Researcher: What surface of the target does the binder cover? The target is UPF0738 protein A6K24_07015 from Metabacillus, and the binder is a 66-residue minibinder.

Target sequence: MNKRVELTKAMIDNNSLILHPESNSIEMQGLQAKGQMLVDSDQLAFIYILETADEFVYAGLPHTIWTELREAKDKGLKVILQIKEQNLELVELFDELDYLLENIKGNANYGEEMEKKVVELFSLT

Starting binder sequence: MTEEKAVEQVRELLGSDVAIISAKLVGNVLHVEVEKGGKIQSFELMFDPDNEDRPAPHLFGIKESN

Predicted complex (target, then binder):
């Protein structure tokens, strides 16, 4: 099984969007942000790719945090993954997200539910 | 979408030097295995057949290779 970590906790703090993993199963040491994203239509999530020397780690951004993600995107905030008071900036996230949103809007290849959620929660027209 | 183009997208996502163990494009779905740190990760990427310039692939299945 590939390493997947769900970032289910989101809050805006001091001009940053702070994301936390649902569990404490991942450590910050050696973790790097790759600035690349994917879509997970089955789980209604975006995926941000992280990396260590030994593995790729797929950080899930589930639809349950998209309201905060949209607010942070609209305000141009930094996005920070926080694990045990250590911070990692998720660089390029909004640039990658903008590209994915553009491709999903009006595109049946992503599935009807994914398109509807994206349009609704990111206020696309 | 050719298998070669699909493999190039994996390198854009995971790095140009990623160790690709196997790759097979079936329709618009690439079945791929990569190696990192002595571990193999396998997954399926679905590509949008209508956008060949920079497809936004779906990750709709991750299979553990035992």
């Amino acid at each position: 099984m590939n390493k997947r970590v769900e970032l289910t906790k989101a809050m805006i703090d001091n001009n940053s969007l702070i994301l936390h993993p649902e569990s404490n199963s991942i450590e910050m040491q050696g973790l790097q942000a790759k600035g690349q994203m994917l879509v997970d239509s089955d789980q209604l999530a975006f995926i941000y790719i992280l990396e260590t020397a030994d593995e790729f780690v797929y950080a899930g951004l589930p639809h349950t945090i998209w309201t905060e993600l949209r607010e942070a995107k609209d305000k141009g905030l930094k996005v920070i993954l926080q694990i045990k008071e250590q911070n990692l900036e998720l660089v390029e996230l909004f640039d990658e997200l903008d590209y994915l949103l553009e491709n999903i809007k009006g595109n049946a290849n992503y599935g009807e539910e994914m398109e509807k959620k994206v349009v609704e929660l990111f206020s696309l027209t | 979408m050719t298998e070669e183009k699909a493999v190039e997208q994996v390198r854009e996502l995971l790095g140009s030097d990623v160790a690709i163990i196997s790759a097979k494009l079936v329709g618009n779905v690439l079945h791929v295995e990569v190696e990192k740190g002595g571990k193999i990760q396998s997954f399926e990427l679905m590509f949008d057949p209508d956008n060949e310039d920079r497809p936004a692939p779906h990750l709709f299945g991750i299979k553990e290779s035992n």

Modeller: It covers a hydrophobic patch on the target's strands, around Leu38, Ile49 and Phe56, bordered by the acidic Glu51 and Glu55. It also reaches the N-terminus and a largely helical stretch from Tyr99 to Tyr110. All structures and binding outcomes here are computed, not measured.

Researcher: Evaluate the effect on affinity of mutating the binder's Met46 to Ser.

Modeller: No discernible effect is predicted. Met46, on strand 3, only grazes the target's Asn109, and serine makes no lasting contact, so there seems little to lose. The starting design remains the running best.

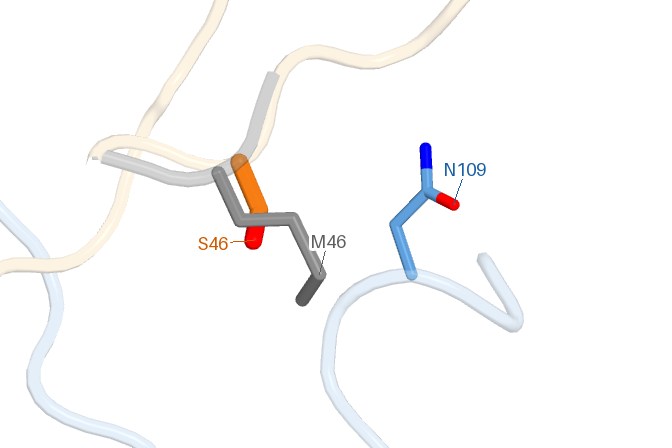
Met46 to Ser near the target's Asn109, with the old side chain gray, the new one orange and the target blue. These views use one predicted model apiece and draw its polar contacts as dashes; the text goes by what most predictions agree on, which may be fewer bonds.

Researcher: Can you tell me whether Phe43 to Tyr with Ile62 to Ser improves or worsens binding?

Modeller: It worsens predicted binding greatly. Phe43 on strand 3 brushes the target's Asn2 and Tyr58, and Ile62, in a loop, brushes Asn2. The mutant cannot be placed reliably on the target, so contacts don't reveal which mutation is responsible.

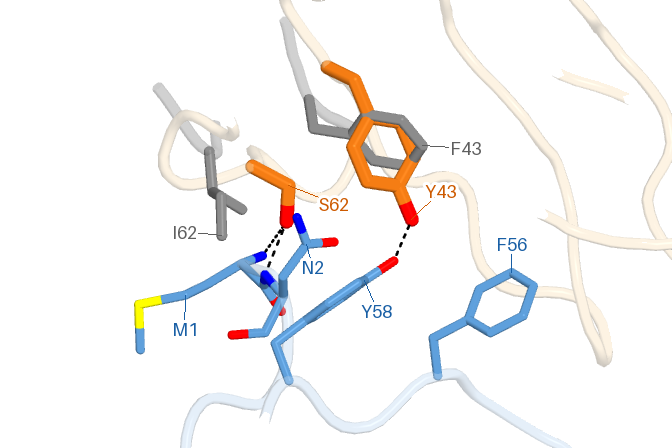
Ile62 to Ser and Phe43 to Tyr, with the target's Met1, Asn2, Phe56 and Tyr58.

Researcher: True or false: compared with the running best, Ile62 to Thr changes binding very little.

Modeller: False; modelled binding deteriorates. Both side chains only skim the target's Asn2, so the contacts don't explain it. Isoleucine's hydrophobic bulk may help support the binder's loop.

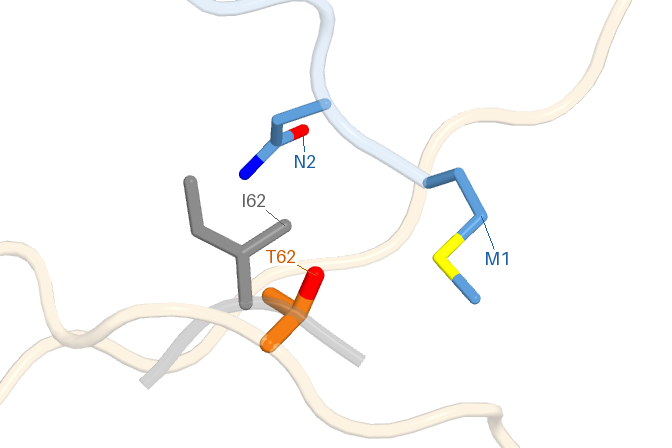
Ile62 to Thr beside the target's Met1 and Asn2.

Researcher: How does Glu12 to Met look for binding?

Modeller: Unremarkable, with predicted binding about unchanged. Either residue, on helix 1, scarcely reaches the target's Gln36. Contacts shift elsewhere, including a new salt bridge from the binder's Arg54 to the target's Glu102, without net benefit. The mutation is not kept.

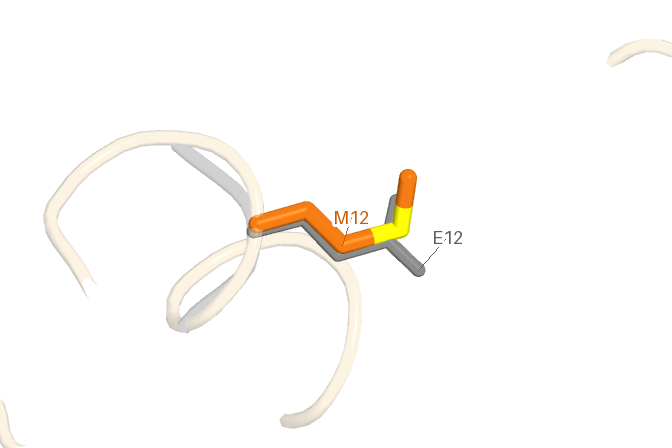
Glu12 to Met, with no target residue close enough to draw.

Researcher: What's the binding outcome of Leu14 to Ile with Arg54 to Tyr?

Modeller: A large predicted reduction. Leu14 on helix 1 rests against the target's Ile49 and Phe56 and makes a backbone hydrogen bond to Lys34. The binder's loop residue Arg54 lies against the target's Tyr99, with a backbone hydrogen bond to it. No dependable arrangement emerges for the mutant, and either site could be the cause.

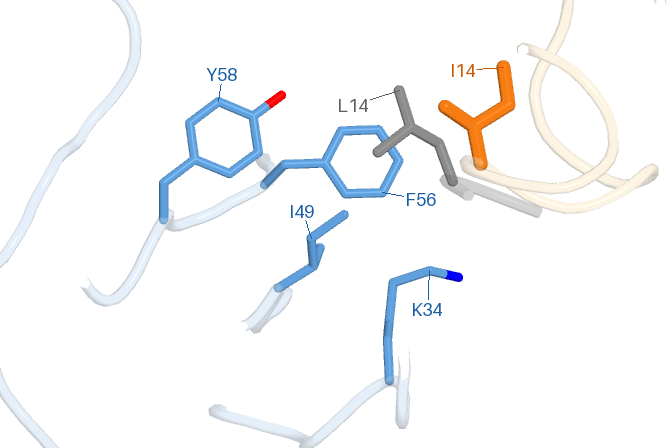
Leu14 to Ile among the target's Lys34, Ile49, Phe56 and Tyr58.

Researcher: Evaluate Val34 to Tyr together with Asp48 to Thr.

Modeller: Predicted affinity decreases sharply. On strand 2, Tyr34 keeps valine's contact with the target's Phe56 and adds a hydrogen bond to Tyr58. On strand 3, Thr48 trades aspartate's hydrogen bonds to the target's Asn107 and Asn109 for contact with Tyr110. The binder's Leu14 also loses the target's Lys34 and Ile49. Crowding by the ring or loss of the carboxylate could be responsible.

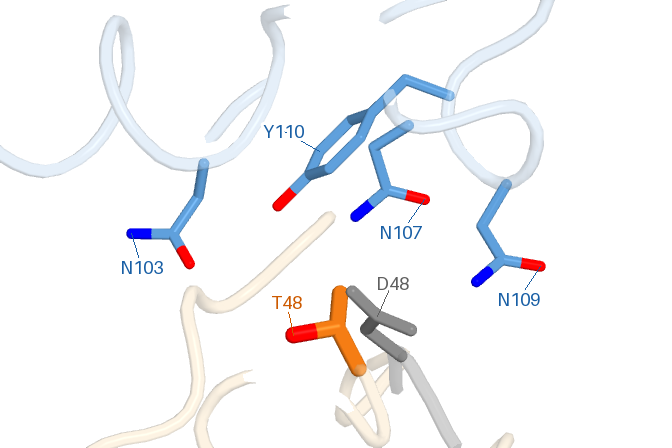
Asp48 to Thr with the target's Asn103, Asn107, Asn109 and Tyr110.

Researcher: Does Leu45 to Phe with Arg54 to Tyr improve or worsen binding?

Modeller: It worsens it severely in the prediction. Leu45 on strand 3 sits against the target's Leu38, which phenylalanine hardly reaches. The binder's Tyr54 loses arginine's hold on the target's Tyr99, only grazing it and Asn103. Both designs containing Tyr54 fare badly, but neither isolates it.

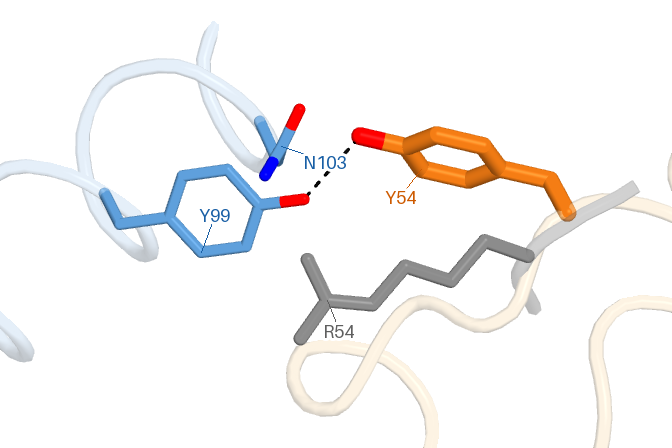
Arg54 to Tyr near the target's Tyr99 and Asn103, with the old binder laid onto the new pose.

Researcher: True or false: Ser42 to Leu with Leu45 to Phe changes binding very little.

Modeller: False; computed binding deteriorates greatly. On strand 3, Ser42 makes a backbone hydrogen bond to the target's Asn2, and Leu45 meets the target's Leu38. Larger side chains may not fit, but the mutant's placement is too uncertain to tell.

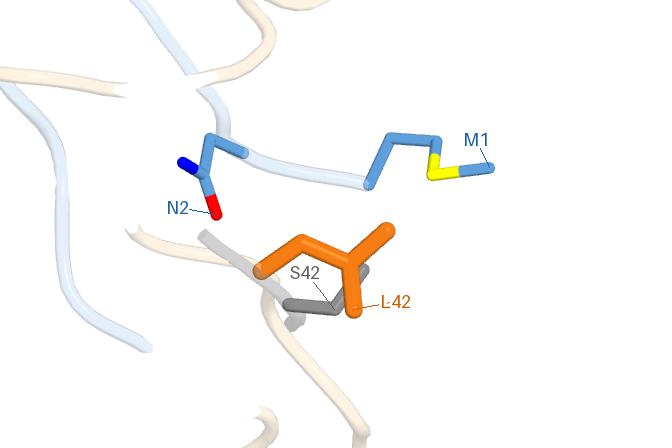
Ser42 to Leu beside the target's Met1 and Asn2.

Researcher: How does Leu14 to Phe with Gln41 to Glu look?

Modeller: Promising: predicted binding improves, and this becomes the running best. Phe14 gives up the backbone hydrogen bond to the target's Lys34, but keeps Ile49 and Phe56 and adds Tyr58. On strand 3, Gln41 touches the target's Asn2 and Phe56 and bonds to the latter's backbone; Glu41 instead touches and hydrogen-bonds to the target's Asn2 and Tyr58. A ring plausibly covers this aromatic patch better, though either mutation could supply the gain.

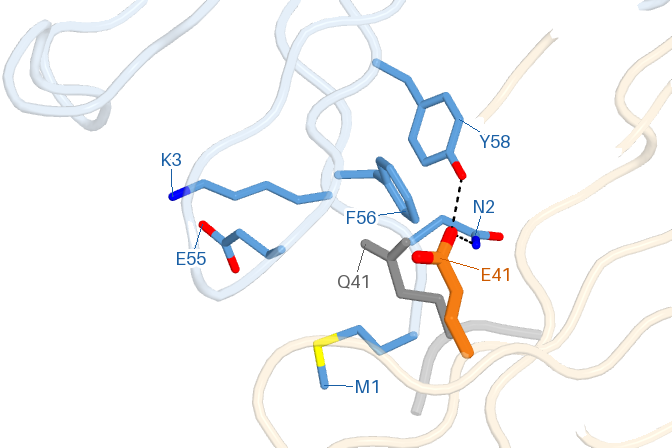
Gln41 to Glu with target residues including Asn2, Phe56 and Tyr58.

Researcher: What's the outcome of Val34 to Ile?

Modeller: No meaningful shift is predicted. Val34 now only brushes the target's Phe56, and isoleucine sits more fully against it. That extra contact apparently adds little, and valine stays.

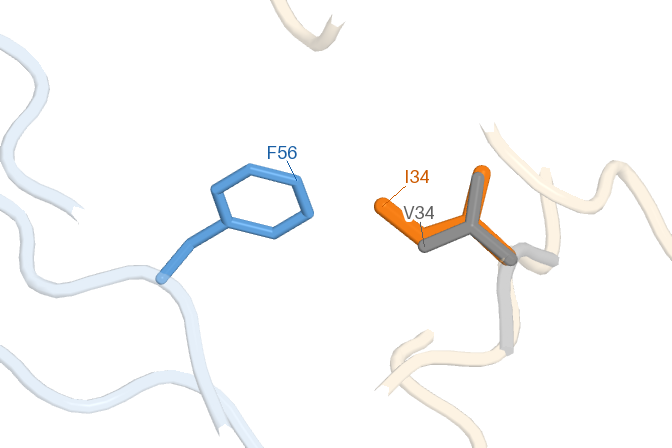
Val34 to Ile beside the target's Phe56.

Researcher: Evaluate the effect of Phe60 to Ile.

Modeller: Predicted affinity decreases. Neither residue, on strand 4, keeps contact with the target, though the binder's Ser42 loses its backbone hydrogen bond to the target's Asn2. The effect may be indirect, through the binder's own packing.

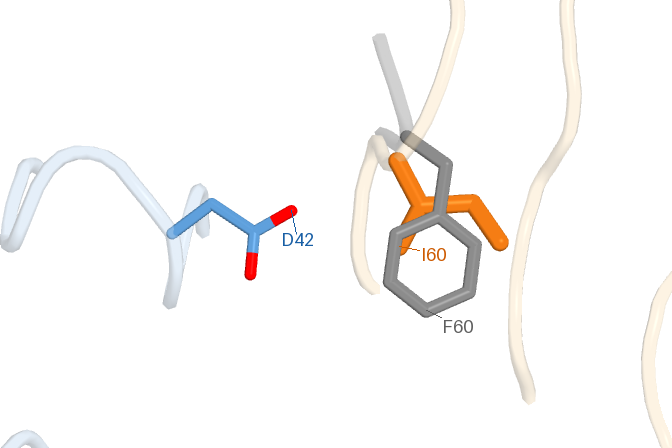
Phe60 to Ile with the target's Asp42.

Researcher: Can you tell me whether His58 to Ile improves or worsens binding?

Modeller: It improves predicted binding and joins the running best. His58 on strand 4 leans on the target's Tyr110, while isoleucine reaches both Tyr110 and Val39. A branched, nonpolar side chain seems to suit these hydrophobic neighbours.

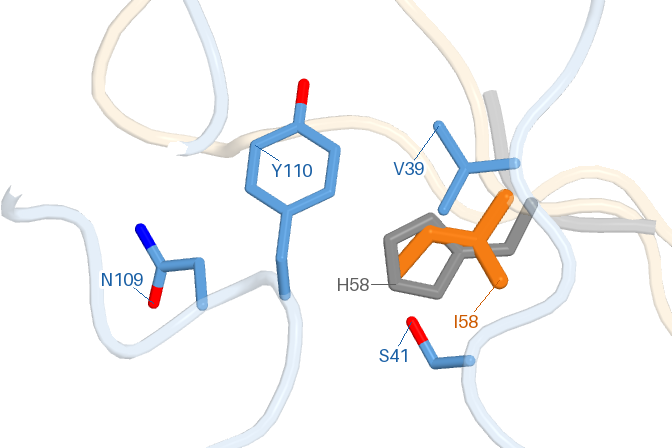
His58 to Ile among the target's Val39, Ser41, Asn109 and Tyr110.

Researcher: True or false: Phe14 to Ile makes little difference.

Modeller: False; modelled binding deteriorates sharply. Isoleucine regains the backbone hydrogen bond to the target's Lys34 and keeps Phe56, but loses Ile49 and Tyr58. The binder's Arg54 also loses its bond to the target's Tyr99. This single mutation suggests that spanning the patch matters more than bonding to Lys34.

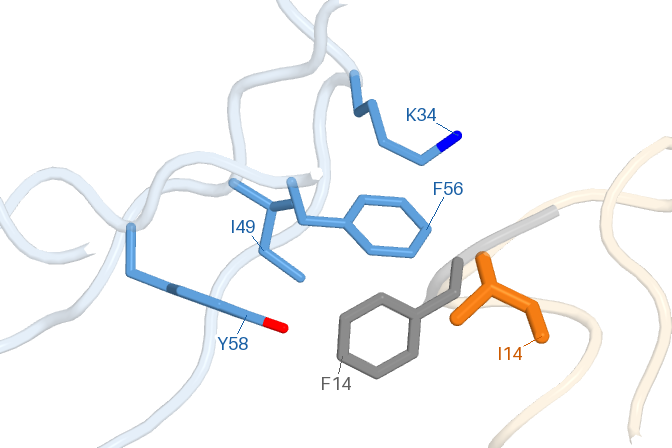
Phe14 to Ile with the target's Lys34, Ile49, Phe56 and Tyr58.

Researcher: How does Pro55 to Glu look?

Modeller: Poor; predicted binding falls a long way. Pro55 makes a backbone hydrogen bond to the target's Tyr99, whereas glutamate has no stable contact. The binder's Asn51, Arg54 and Pro57 also lose contacts with the target's Asn103, Tyr99 and Leu38, respectively. Proline's rigidity probably holds this loop in shape.

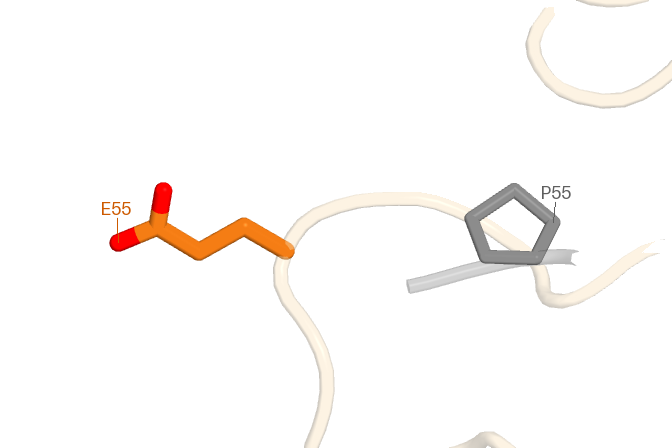
Pro55 to Glu, with the old binder laid onto the new pose and no target residue near enough to draw.

Researcher: What's the outcome of Leu13 to Asn with Gly37 to Lys?

Modeller: A large reduction in computed binding. On helix 1, Asn13 exchanges leucine's packing against the target's Leu38 and Ile49 for a hydrogen bond to Gln36. In a loop, Lys37 presses on the target's Ala53 and Asp54, which glycine only skims, while the binder's Lys36 leaves the target's Phe56. Lost hydrophobic cover or an altered turn could each explain it.

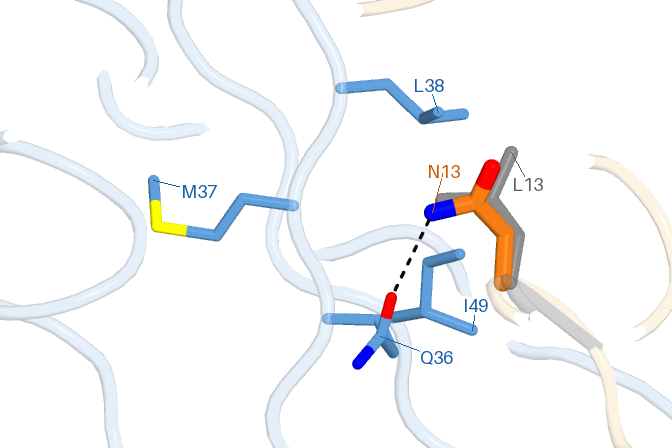
Leu13 to Asn near the target's Gln36, Met37, Leu38 and Ile49.

Researcher: Evaluate the effect of Ile58 to Tyr.

Modeller: Expected affinity decreases. Both residues contact the target's Val39 and Tyr110, but the binder's neighbouring Leu59 loses contact with the target's Tyr58. The bulkier ring may nudge strand 4 out of position.

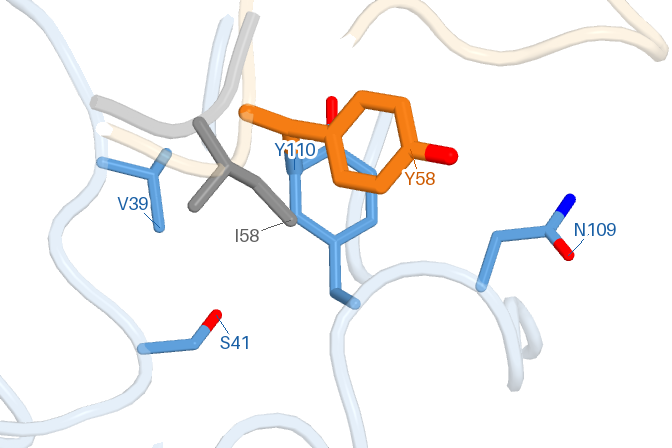
Ile58 to Tyr with the target's Val39, Ser41, Asn109 and Tyr110.

Researcher: Does Phe14 to Tyr with Ser65 to Leu improve or worsen binding?

Modeller: It improves predicted binding, and both mutations enter the running best. Tyr14 retains the contacts with the target's Ile49, Phe56 and Tyr58 and adds a hydrogen bond to Tyr58. Position 65, on strand 5, has no persistent target contact either way. The new hydroxyl offers a plausible explanation, but no design separates the two mutations.

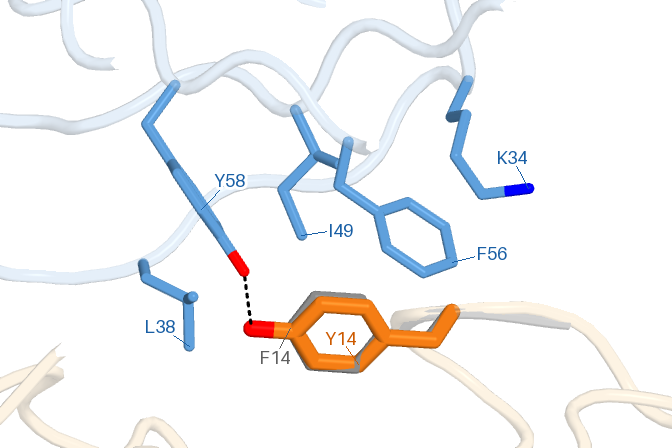
Phe14 to Tyr among the target's Lys34, Leu38, Ile49, Phe56 and Tyr58.

Researcher: True or false: Phe60 to Ile with Gly61 to Asn changes binding very little.

Modeller: False; predicted binding deteriorates. Neither position 60 nor the loop position after it holds a target contact before or after, so contacts give no explanation. Phe60 to Ile is unfavorable alone and may account for the loss.

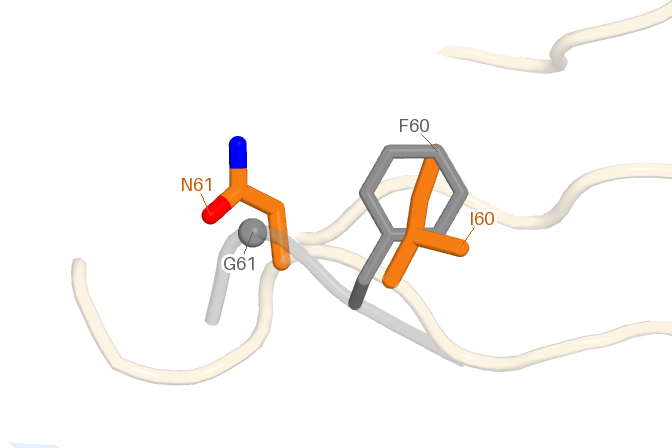
Phe60 to Ile and Gly61 to Asn, with no target residue close enough to show.

Researcher: Which design is best overall?

Modeller: The one carrying Leu14 to Tyr, Gln41 to Glu, His58 to Ile and Ser65 to Leu. It is predicted to bind far better than the start, with a confidently modelled interface.

Its sequence: MTEEKAVEQVRELYGSDVAIISAKLVGNVLHVEVEKGGKIESFELMFDPDNEDRPAPILFGIKELN

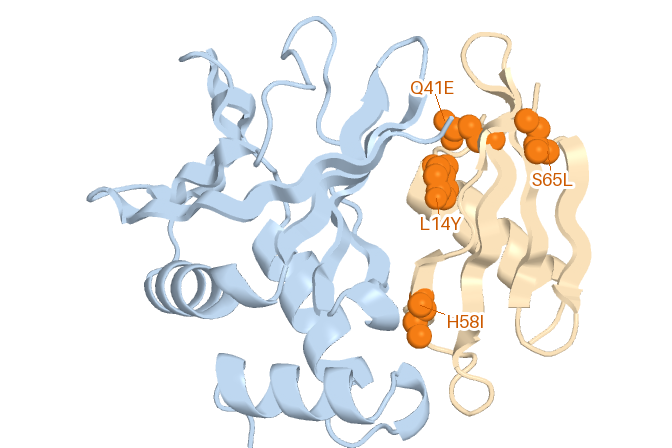
The whole final complex, with the target pale blue, the binder pale orange and side chains that differ from the start as orange spheres.

Researcher: What does this target want from a binder?

Modeller: The predictions favor well-fitted hydrophobic cover for its strands. That means an aromatic ring at binder position 14, spanning the target's Ile49, Phe56 and Tyr58, and isoleucine rather than histidine or tyrosine at binder position 58, against the target's Val39 and Tyr110. The binder's Leu13, Pro57 and Leu59 cover the target's Leu38, and the latter two pair with the backbone of its Val39.

Around that core, the favored design places Lys36 in a salt bridge with the target's Glu51, Glu41 against the target's Asn2, and Asp48 in hydrogen bonds with the target's Asn107 and Asn109. Its Arg54 and Pro55 hold the target's Tyr99, with the arginine also pairing with the target's Glu102.

The predictions argue most clearly against isoleucine at binder position 14 and glutamate at 55. They also favor keeping the binder's Phe60 and Ile62, so sparse target contact does not make a residue free to change. Asparagine at 13, phenylalanine at 45, threonine at 48 and tyrosine at 54 deserve caution, although each appears only alongside another mutation.